# Antibody variants against a mannose-6-phosphate isomerase

The starting design is an antibody Fv whose heavy and light chains both rest on a patch of strands and loops in its target, a cupin-superfamily mannose-6-phosphate isomerase from Bacillota. All structures and binding effects here are computed predictions, not experimental findings.

Target: MKINNIFDITGTKFPAGRLTRVMVGPGAPIEAEGFVMGYVTIFPQGSVPLHLHHQEEVYVILRGNGKIHVNDETADIKAGDYIYIDSDSTHLLENTSNEDMIMLFCYSPKGIVEHWQEELEGK

Starting design: VH: EVQLVQSGAEVKKPGASVKVSCKASGYNLNPLLIHWVRQAPGQGLEWIGGIRFLFGTKFYRRKFQGRVTMTADTSTSTVYMELSSLRSEDTAVYYCARYNPYLGHVFDYWGQGTLVTVSS VL: DVQVTQSPSSLSASVGDRVTITCRSSQSIKDSEGFEFLSWYLHKPGKAPQLLIYEVSNRASGVPDRFSGSGSGTDFTLTISSLQPEDFATYYCQQMYEGVITFGQGTKVEIK

Here is the predicted structure of the unmutated complex.
Amino acid sequence: MKINNIFDITGTKFPAGRLTRVMVGPGAPIEAEGFVMGYVTIFPQGSVPLHLHHQEEVYVILRGNGKIHVNDETADIKAGDYIYIDSDSTHLLENTSNEDMIMLFCYSPKGIVEHWQEELEGK
Amino acid sequence: EVQLVQSGAEVKKPGASVKVSCKASGYNLNPLLIHWVRQAPGQGLEWIGGIRFLFGTKFYRRKFQGRVTMTADTSTSTVYMELSSLRSEDTAVYYCARYNPYLGHVFDYWGQGTLVTVSS
Amino acid sequence: DVQVTQSPSSLSASVGDRVTITCRSSQSIKDSEGFEFLSWYLHKPGKAPQLLIYEVSNRASGVPDRFSGSGSGTDFTLTISSLQPEDFATYYCQQMYEGVITFGQGTKVEIK
Repeated sequence: MKINNIFDITGTKFPAGRLTRVMVGPGAPIEAEGFVMGYVTIFPQGSVPLHLHHQEEVYVILRGNGKIHVNDETADIKAGDYIYIDSDSTHLLENTSNEDMIMLFCYSPKGIVEHWQEELEGK
Repeated sequence: EVQLVQSGAEVKKPGASVKVSCKASGYNLNPLLIHWVRQAPGQGLEWIGGIRFLFGTKFYRRKFQGRVTMTADTSTSTVYMELSSLRSEDTAVYYCARYNPYLGHVFDYWGQGTLVTVSS
Repeated sequence: DVQVTQSPSSLSASVGDRVTITCRSSQSIKDSEGFEFLSWYLHKPGKAPQLLIYEVSNRASGVPDRFSGSGSGTDFTLTISSLQPEDFATYYCQQMYEGVITFGQGTKVEIK
């Protein structure tokens, strides 16, 4: 059994205006064989910018409200919503409110998704 | 390198509308946020609001809600700000600027400014 | 909305002087993650504003070492350690809190 606390994780600030704490995954405080999990604070007007990857993913909205864009679909989302994103689907999550949004993500299979490094490099 | 090029100066009568354009060059549009800031003669800087290029999400300051409309055209890499029901106090230089949430929600690149004069 | 007030409104100084400008917010601007989004700009007539300092104390790219920022909570300071002739300008502080951006009224720095 391994126990850690989200708020002991410093996190990575991303150019599109969010702070991402990877809780479970490669190089995270806990490594799992099958999946990656993270806790994301999305600042006002911040986002997870448009991207895709082969991993299927779930976002769980813990606090706040905003918009989710998956392929050609768009929906408003709020705290308590969870969103399933199929493999190779384009997706963007945006905070449309004046308060921080809190989101948990989980994707499988494990790995580092290329869009994080690309965003940090300005690609 | 990011360049923001704005449309030219405008003269308008009270009650009219003005539409200012801002073309973004050399920028990845995916994360791009463009905001508008104005400066009236002898006054400080005033934030108006902004728009996300992708999907056109708008963030208006309450003072301007109902009078301002922002749009984005990704095919031309251009955002527009339209201000309606103009008054003499809307006379100002209007700047578009890149909004950078990574550097702490700052405006790190600015257009050259557009003078809008509202006079009878 | 959080307001920011600068002091002084204007000042005159000589080349080589240490100049201090203050910015006071109407309430704490520290967010839930502990960030303070307070920045400083330089604005010369006929030019667009130029970012100097972001997140209280970080110099923007290309900004000389003589510019520094400090502060916390409601009280923030821009310091120019040795004023140069090119530093004649109006300086603005800017904050963002809960999605709303406001600027200070400006501080005009005149070189004697």

Numbering is sequential along each chain; binder residues are marked heavy or light, and unmarked residues belong to the target. Heavy R52 forms a salt bridge with E94, heavy H35 hydrogen-bonds to Q45, and heavy Y102 lies along K13, F14 and P15. Light E33 and light E55 pair with R21 and K13 respectively, while light D31 sits near D100. Each round mutates the parent sequence, meaning the best design so far.

1. Would heavy Y99T + light D31N outcompete the starting design? Yes, it is predicted to win by a wide margin, and it becomes the parent sequence. Light N31 removes a negative charge beside D100, plausibly easing repulsion. Heavy T99 gives up the tyrosine's contact with Q45, and heavy Y102 trades its K13 hydrogen bond for contacts with E121 and G122. Neither mutation can take sole credit.

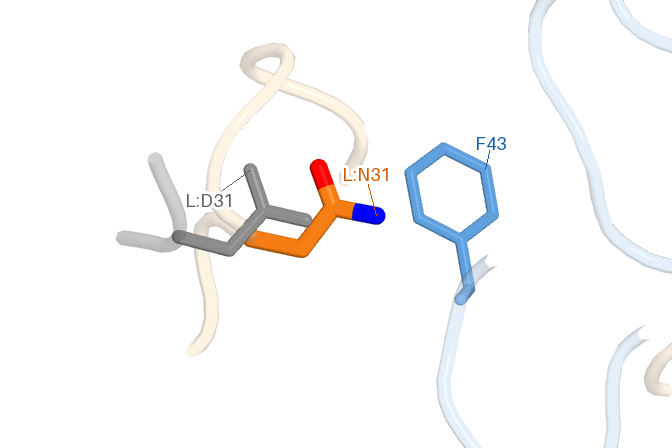
Light D31N beside F43, with the old side chain gray, the new one orange and the target blue. These views use one predicted model apiece and draw its polar contacts as dashes; some don't hold up in repeat predictions, and the text doesn't count them.

2. Does heavy P31I + heavy F53L send predicted binding up, down or leave it flat? Down. Heavy I31 keeps the proline's contact with P49 and adds A16, while heavy position 53 has no lasting contact before or after. Heavy Y102 exchanges E121 and G122 for its earlier K13 bond. These contacts do not clearly explain the decline.

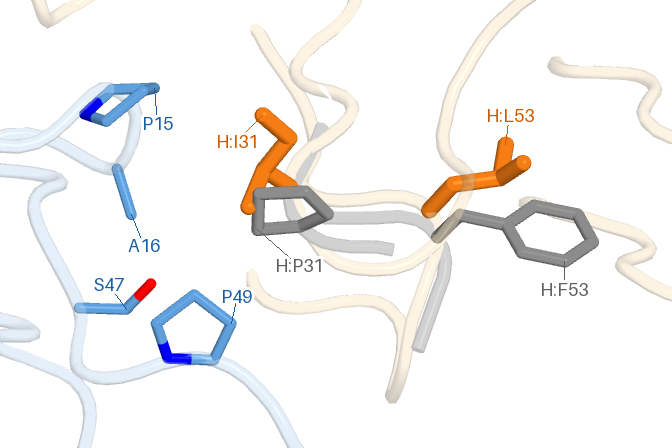
Heavy P31I + heavy F53L, with P15, A16, S47 and P49.

3. Would light F35K + light E55D strengthen the binder's grip? No, the modelled grip weakens. Light F35 lies against K13, L19 and F43, whereas lysine only grazes L19; light D55 retains the K13 salt bridge. Replacing a hydrophobic contact with a positive charge near K13 may be the cost.

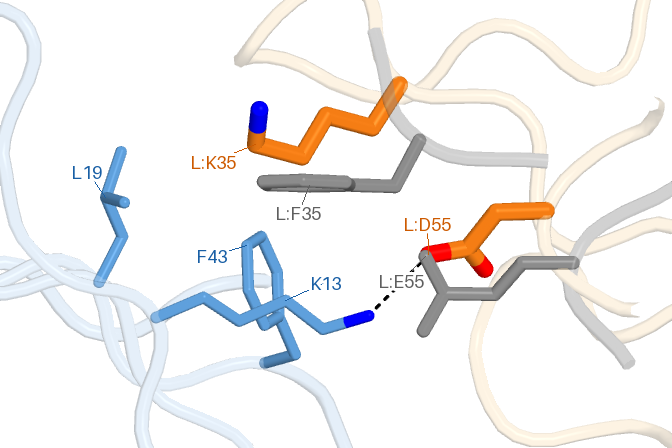
Light F35K + light E55D, with K13, L19 and F43.

4. What verdict describes the predicted effect of heavy P31I + heavy T99L? Improvement, and both mutations carry forward. Heavy I31 again adds A16, and heavy L99 brushes Q45, where threonine has no lasting contact. The bonds from heavy H35 to Q45 and heavy Y102 to K13 return, but they also do so in round 2. The difference therefore seems to lie in gaining heavy L99, keeping heavy F53, or both.

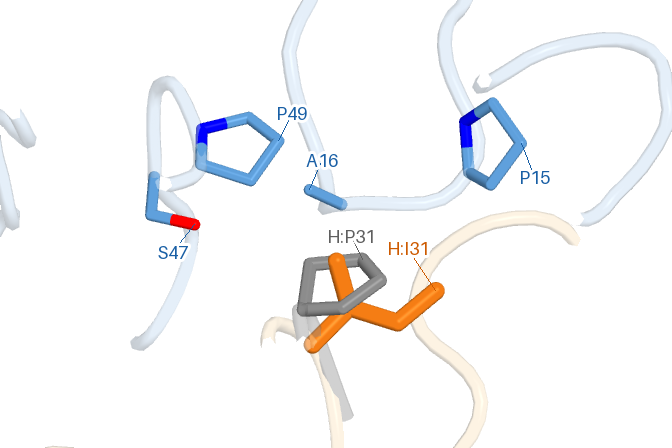
Heavy P31I, with P15, A16, S47 and P49.

5. Would you expect heavy T57I + heavy Y102P + light N31L to help engagement? No, it is expected to hinder it severely. Heavy I57 lacks the hydroxyl that bonds to E94, and light L31 loses faint contacts with F43 and D100. Heavy P102 keeps the tyrosine's partners, although proline may strain the loop.

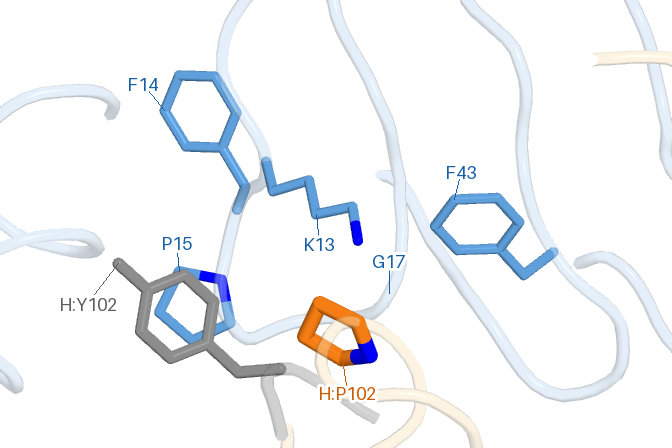
Heavy Y102P, with K13, F14, P15, G17 and F43.

6. Would heavy K58P + heavy P101L + light F35L outcompete the parent sequence? Yes, it is predicted to, and it takes over that role. Heavy position 58 stays off the target, heavy L101 keeps A16 and G17, and light L35 holds F43 while releasing K13. Heavy I31 now also reaches P15, so a subtle adjustment of the loops may contribute.

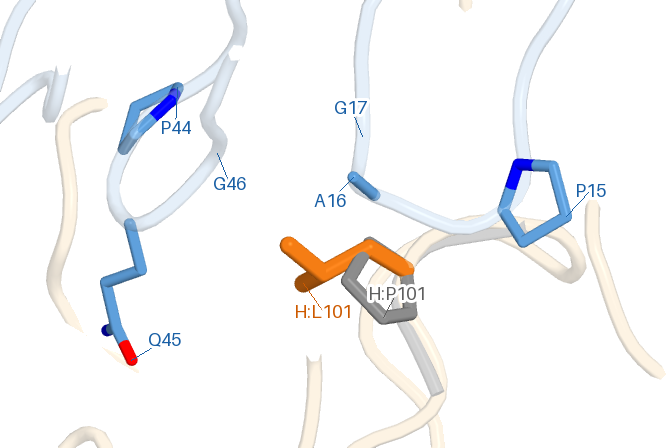
Heavy P101L, with P15, A16, G17, P44, Q45 and G46.

7. Up, down or flat: where does heavy R52W + heavy L101M + light S32M take predicted binding? Far down. Heavy W52 rests on S47 and E94 but loses arginine's salt bridge and its hydrogen bonds to the Q45 and G46 backbone. Heavy M101 adds contact with Q45 and G46, and light M32 trades a side-chain bond to D100 for packing around it. Extra packing apparently cannot replace these polar links.

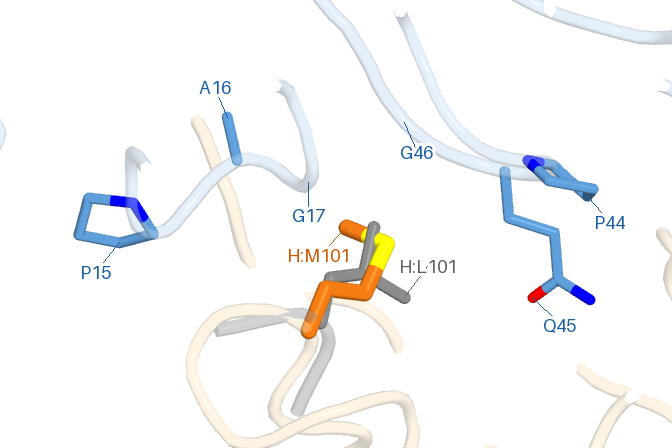
Heavy L101M, with P15, A16, G17, P44, Q45 and G46.

8. Would heavy F55L + light F37G + light M96F tighten the grip? No, predicted binding stays roughly where it is, and the parent sequence stands. Heavy L55 still meets H69 and L92, and light F96 still meets P44. Light G37 loses F43, a contact that seems either dispensable or offset by the other changes.

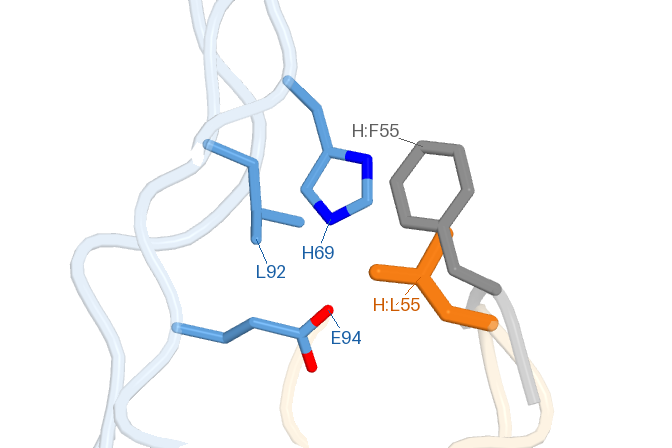
Heavy F55L, with H69, L92 and E94.

9. Which word sums up the modelled effect of heavy Y102P + light G99R? Decline, and a large one. Heavy P102 retains only P15, losing K13 and F14. Light R99 replaces glycine's backbone-to-backbone bond with N98 by another bond to that residue, and reaches P44, Q45 and T96. Losing the aromatic ring, glycine's flexibility or both probably outweighs those additions.

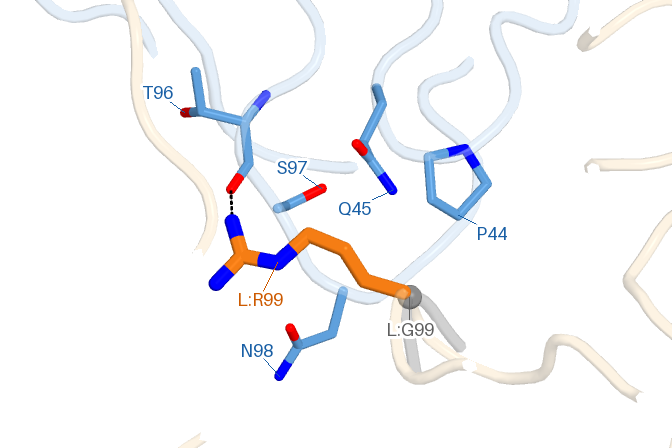
Light G99R, with P44, Q45, T96, S97 and N98.

10. Should heavy T57N + heavy H105V help the binder engage? No, engagement is predicted to suffer greatly. Heavy N57 meets K67 instead of bonding to E94, and heavy V105 cannot reproduce histidine's hydrogen bond to the P44 backbone. Either lost bond could matter.

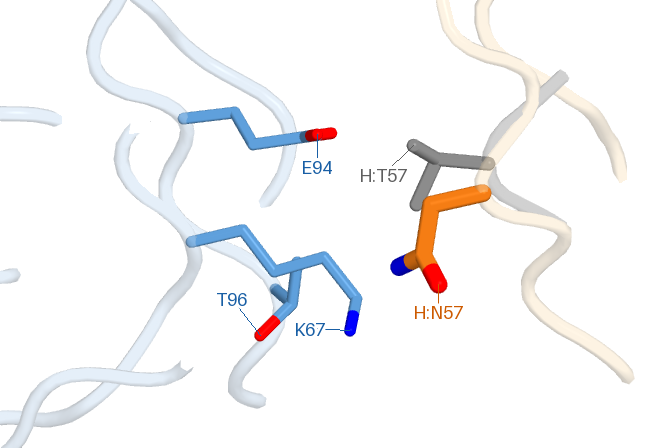
Heavy T57N, with K67, E94 and T96.

11. Would heavy Y102H + light E98D beat the parent sequence to the target? Plausibly not; they are predicted to be evenly matched, so neither mutation is kept. Heavy H102 preserves the K13 backbone bond and the contacts with K13, F14 and P15, suggesting that another modest aromatic ring can serve. Light D98 skims N98 just as glutamate does.

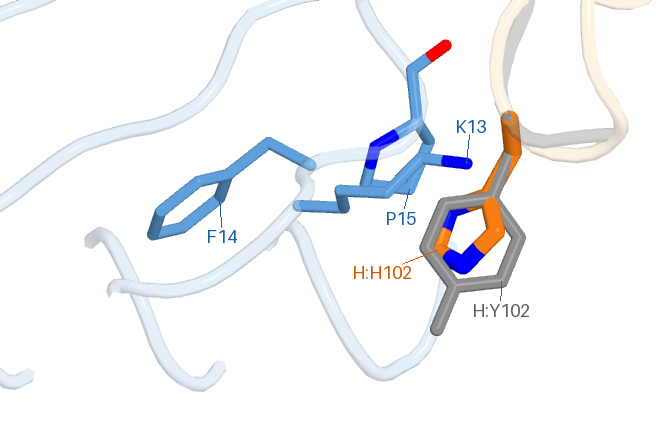
Heavy Y102H, with K13, F14 and P15.

12. Is computed binding up, down or flat with heavy H35L + heavy R52L? Sharply down. Heavy L35 loses the Q45 hydrogen bond. Heavy L52 still touches E94 but forfeits the salt bridge and the bonds to Q45 and G46. As in round 7, nonpolar side chains seem poorly suited to this polar patch.

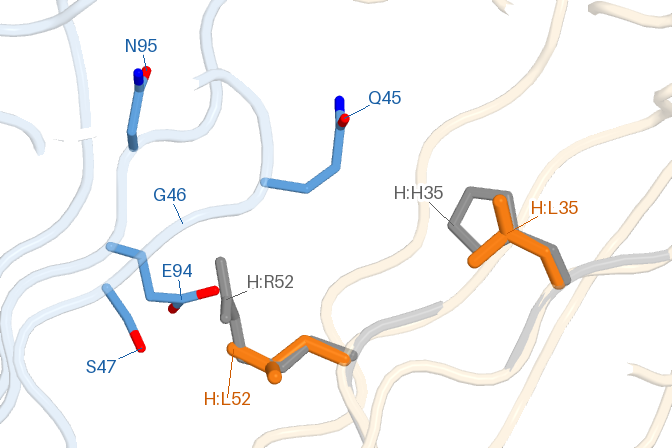
Heavy H35L + heavy R52L, with Q45, G46, S47, E94 and N95.

13. Would heavy N30Y + heavy Y102L + light N31V strengthen the hold? No, the predicted hold weakens. Heavy Y30 leans on L50 instead of bonding to its backbone, heavy L102 loses F14, and light V31 no longer grazes F43 or D100. Light S32 also loses its backbone bond to D100. The missing ring against F14 is one possible cause.

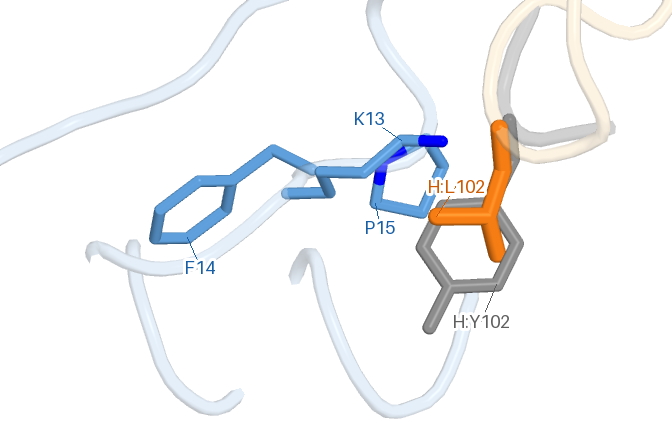
Heavy Y102L, with K13, F14 and P15.

14. What change is predicted for heavy N30Y + light L35F? None, or nearly so, and the parent sequence remains. Light F35 regains K13, while heavy Y30 again swaps its L50 bond for packing and light S32 again loses its backbone bond. Unless light F35 compensates, this points to the other two mutations in round 13.

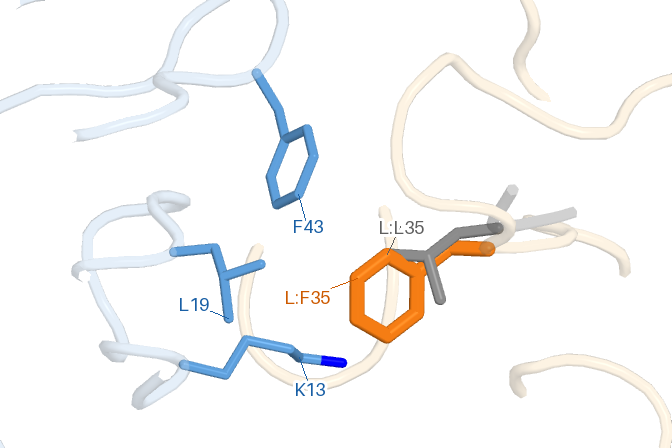
Light L35F, with K13, L19 and F43.

15. Would you expect heavy N30Y + heavy F55S to aid engagement? No, modelled engagement seems unaffected, and the pair is set aside. Heavy Y30 behaves as before. Heavy S55 leaves H69 and L92 but hydrogen-bonds to E94, which may balance the loss.

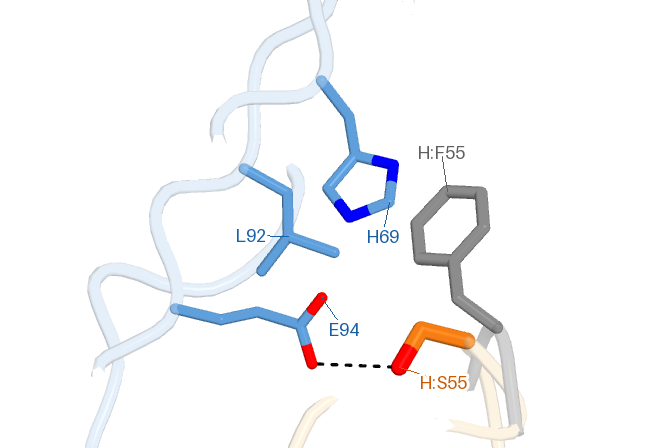
Heavy F55S, with H69, L92 and E94.

16. Would heavy L33N + heavy F55Y + heavy Y102W outcompete the parent sequence? No, it is predicted to lose. Heavy N33 brushes Q45 as leucine does, but nearby heavy H35 loses its Q45 bond, and heavy Y55 loses L92. Heavy W102 keeps the tyrosine's contacts and adds a bond to the K13 backbone, apparently without making up the difference.

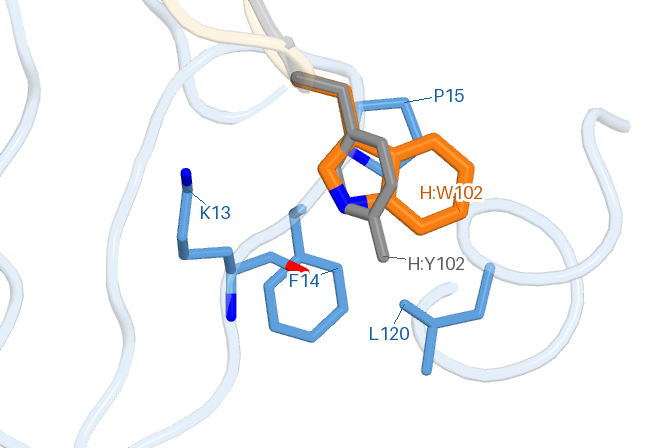
Heavy Y102W, with K13, F14, P15 and L120.

The best design overall comes from round 6. Relative to the start, it carries heavy P31I + K58P + Y99L + P101L and light D31N + F35L. Its predicted binding is far better, and its interface is modelled with confidence.

Final design: VH: EVQLVQSGAEVKKPGASVKVSCKASGYNLNILLIHWVRQAPGQGLEWIGGIRFLFGTPFYRRKFQGRVTMTADTSTSTVYMELSSLRSEDTAVYYCARLNLYLGHVFDYWGQGTLVTVSS VL: DVQVTQSPSSLSASVGDRVTITCRSSQSIKNSEGLEFLSWYLHKPGKAPQLLIYEVSNRASGVPDRFSGSGSGTDFTLTISSLQPEDFATYYCQQMYEGVITFGQGTKVEIK

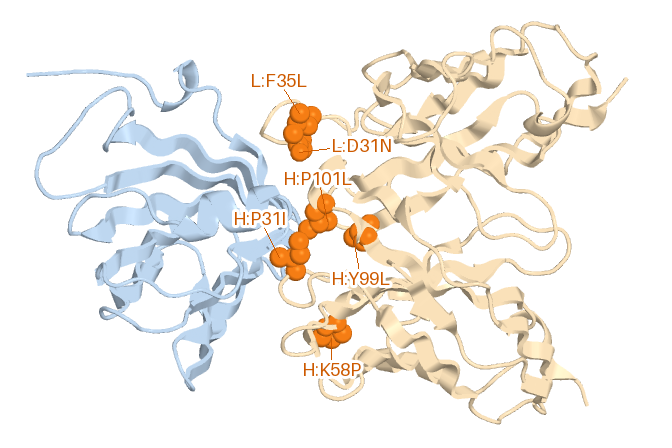
The final complex, with the target pale blue, the binder pale orange and side chains that differ from the start as orange spheres.

Against this target, the predictions favor a polar core: arginine at heavy 52 spanning E94 and the Q45–G46 backbone, threonine at heavy 57 bonding to E94, and histidines at heavy 35 and heavy 105 bonding to Q45 and P44. Around it they favor tyrosine or histidine at heavy 102 along K13–P15, hydrophobic side chains at heavy 31, 99 and 101, and leucine or phenylalanine at light 35 against F43. Neutral asparagine appears to suit light 31 near D100, and the best design keeps acidic partners for R21 and K13. Heavy 30 and heavy 55 look more tolerant.

The predictions discourage nonpolar replacements in the polar core, proline at heavy 102, and lysine at light 35, and they give no reason to trade hydrogen bonds in the core for extra packing. Because every round combines mutations, each single-position preference remains an inference.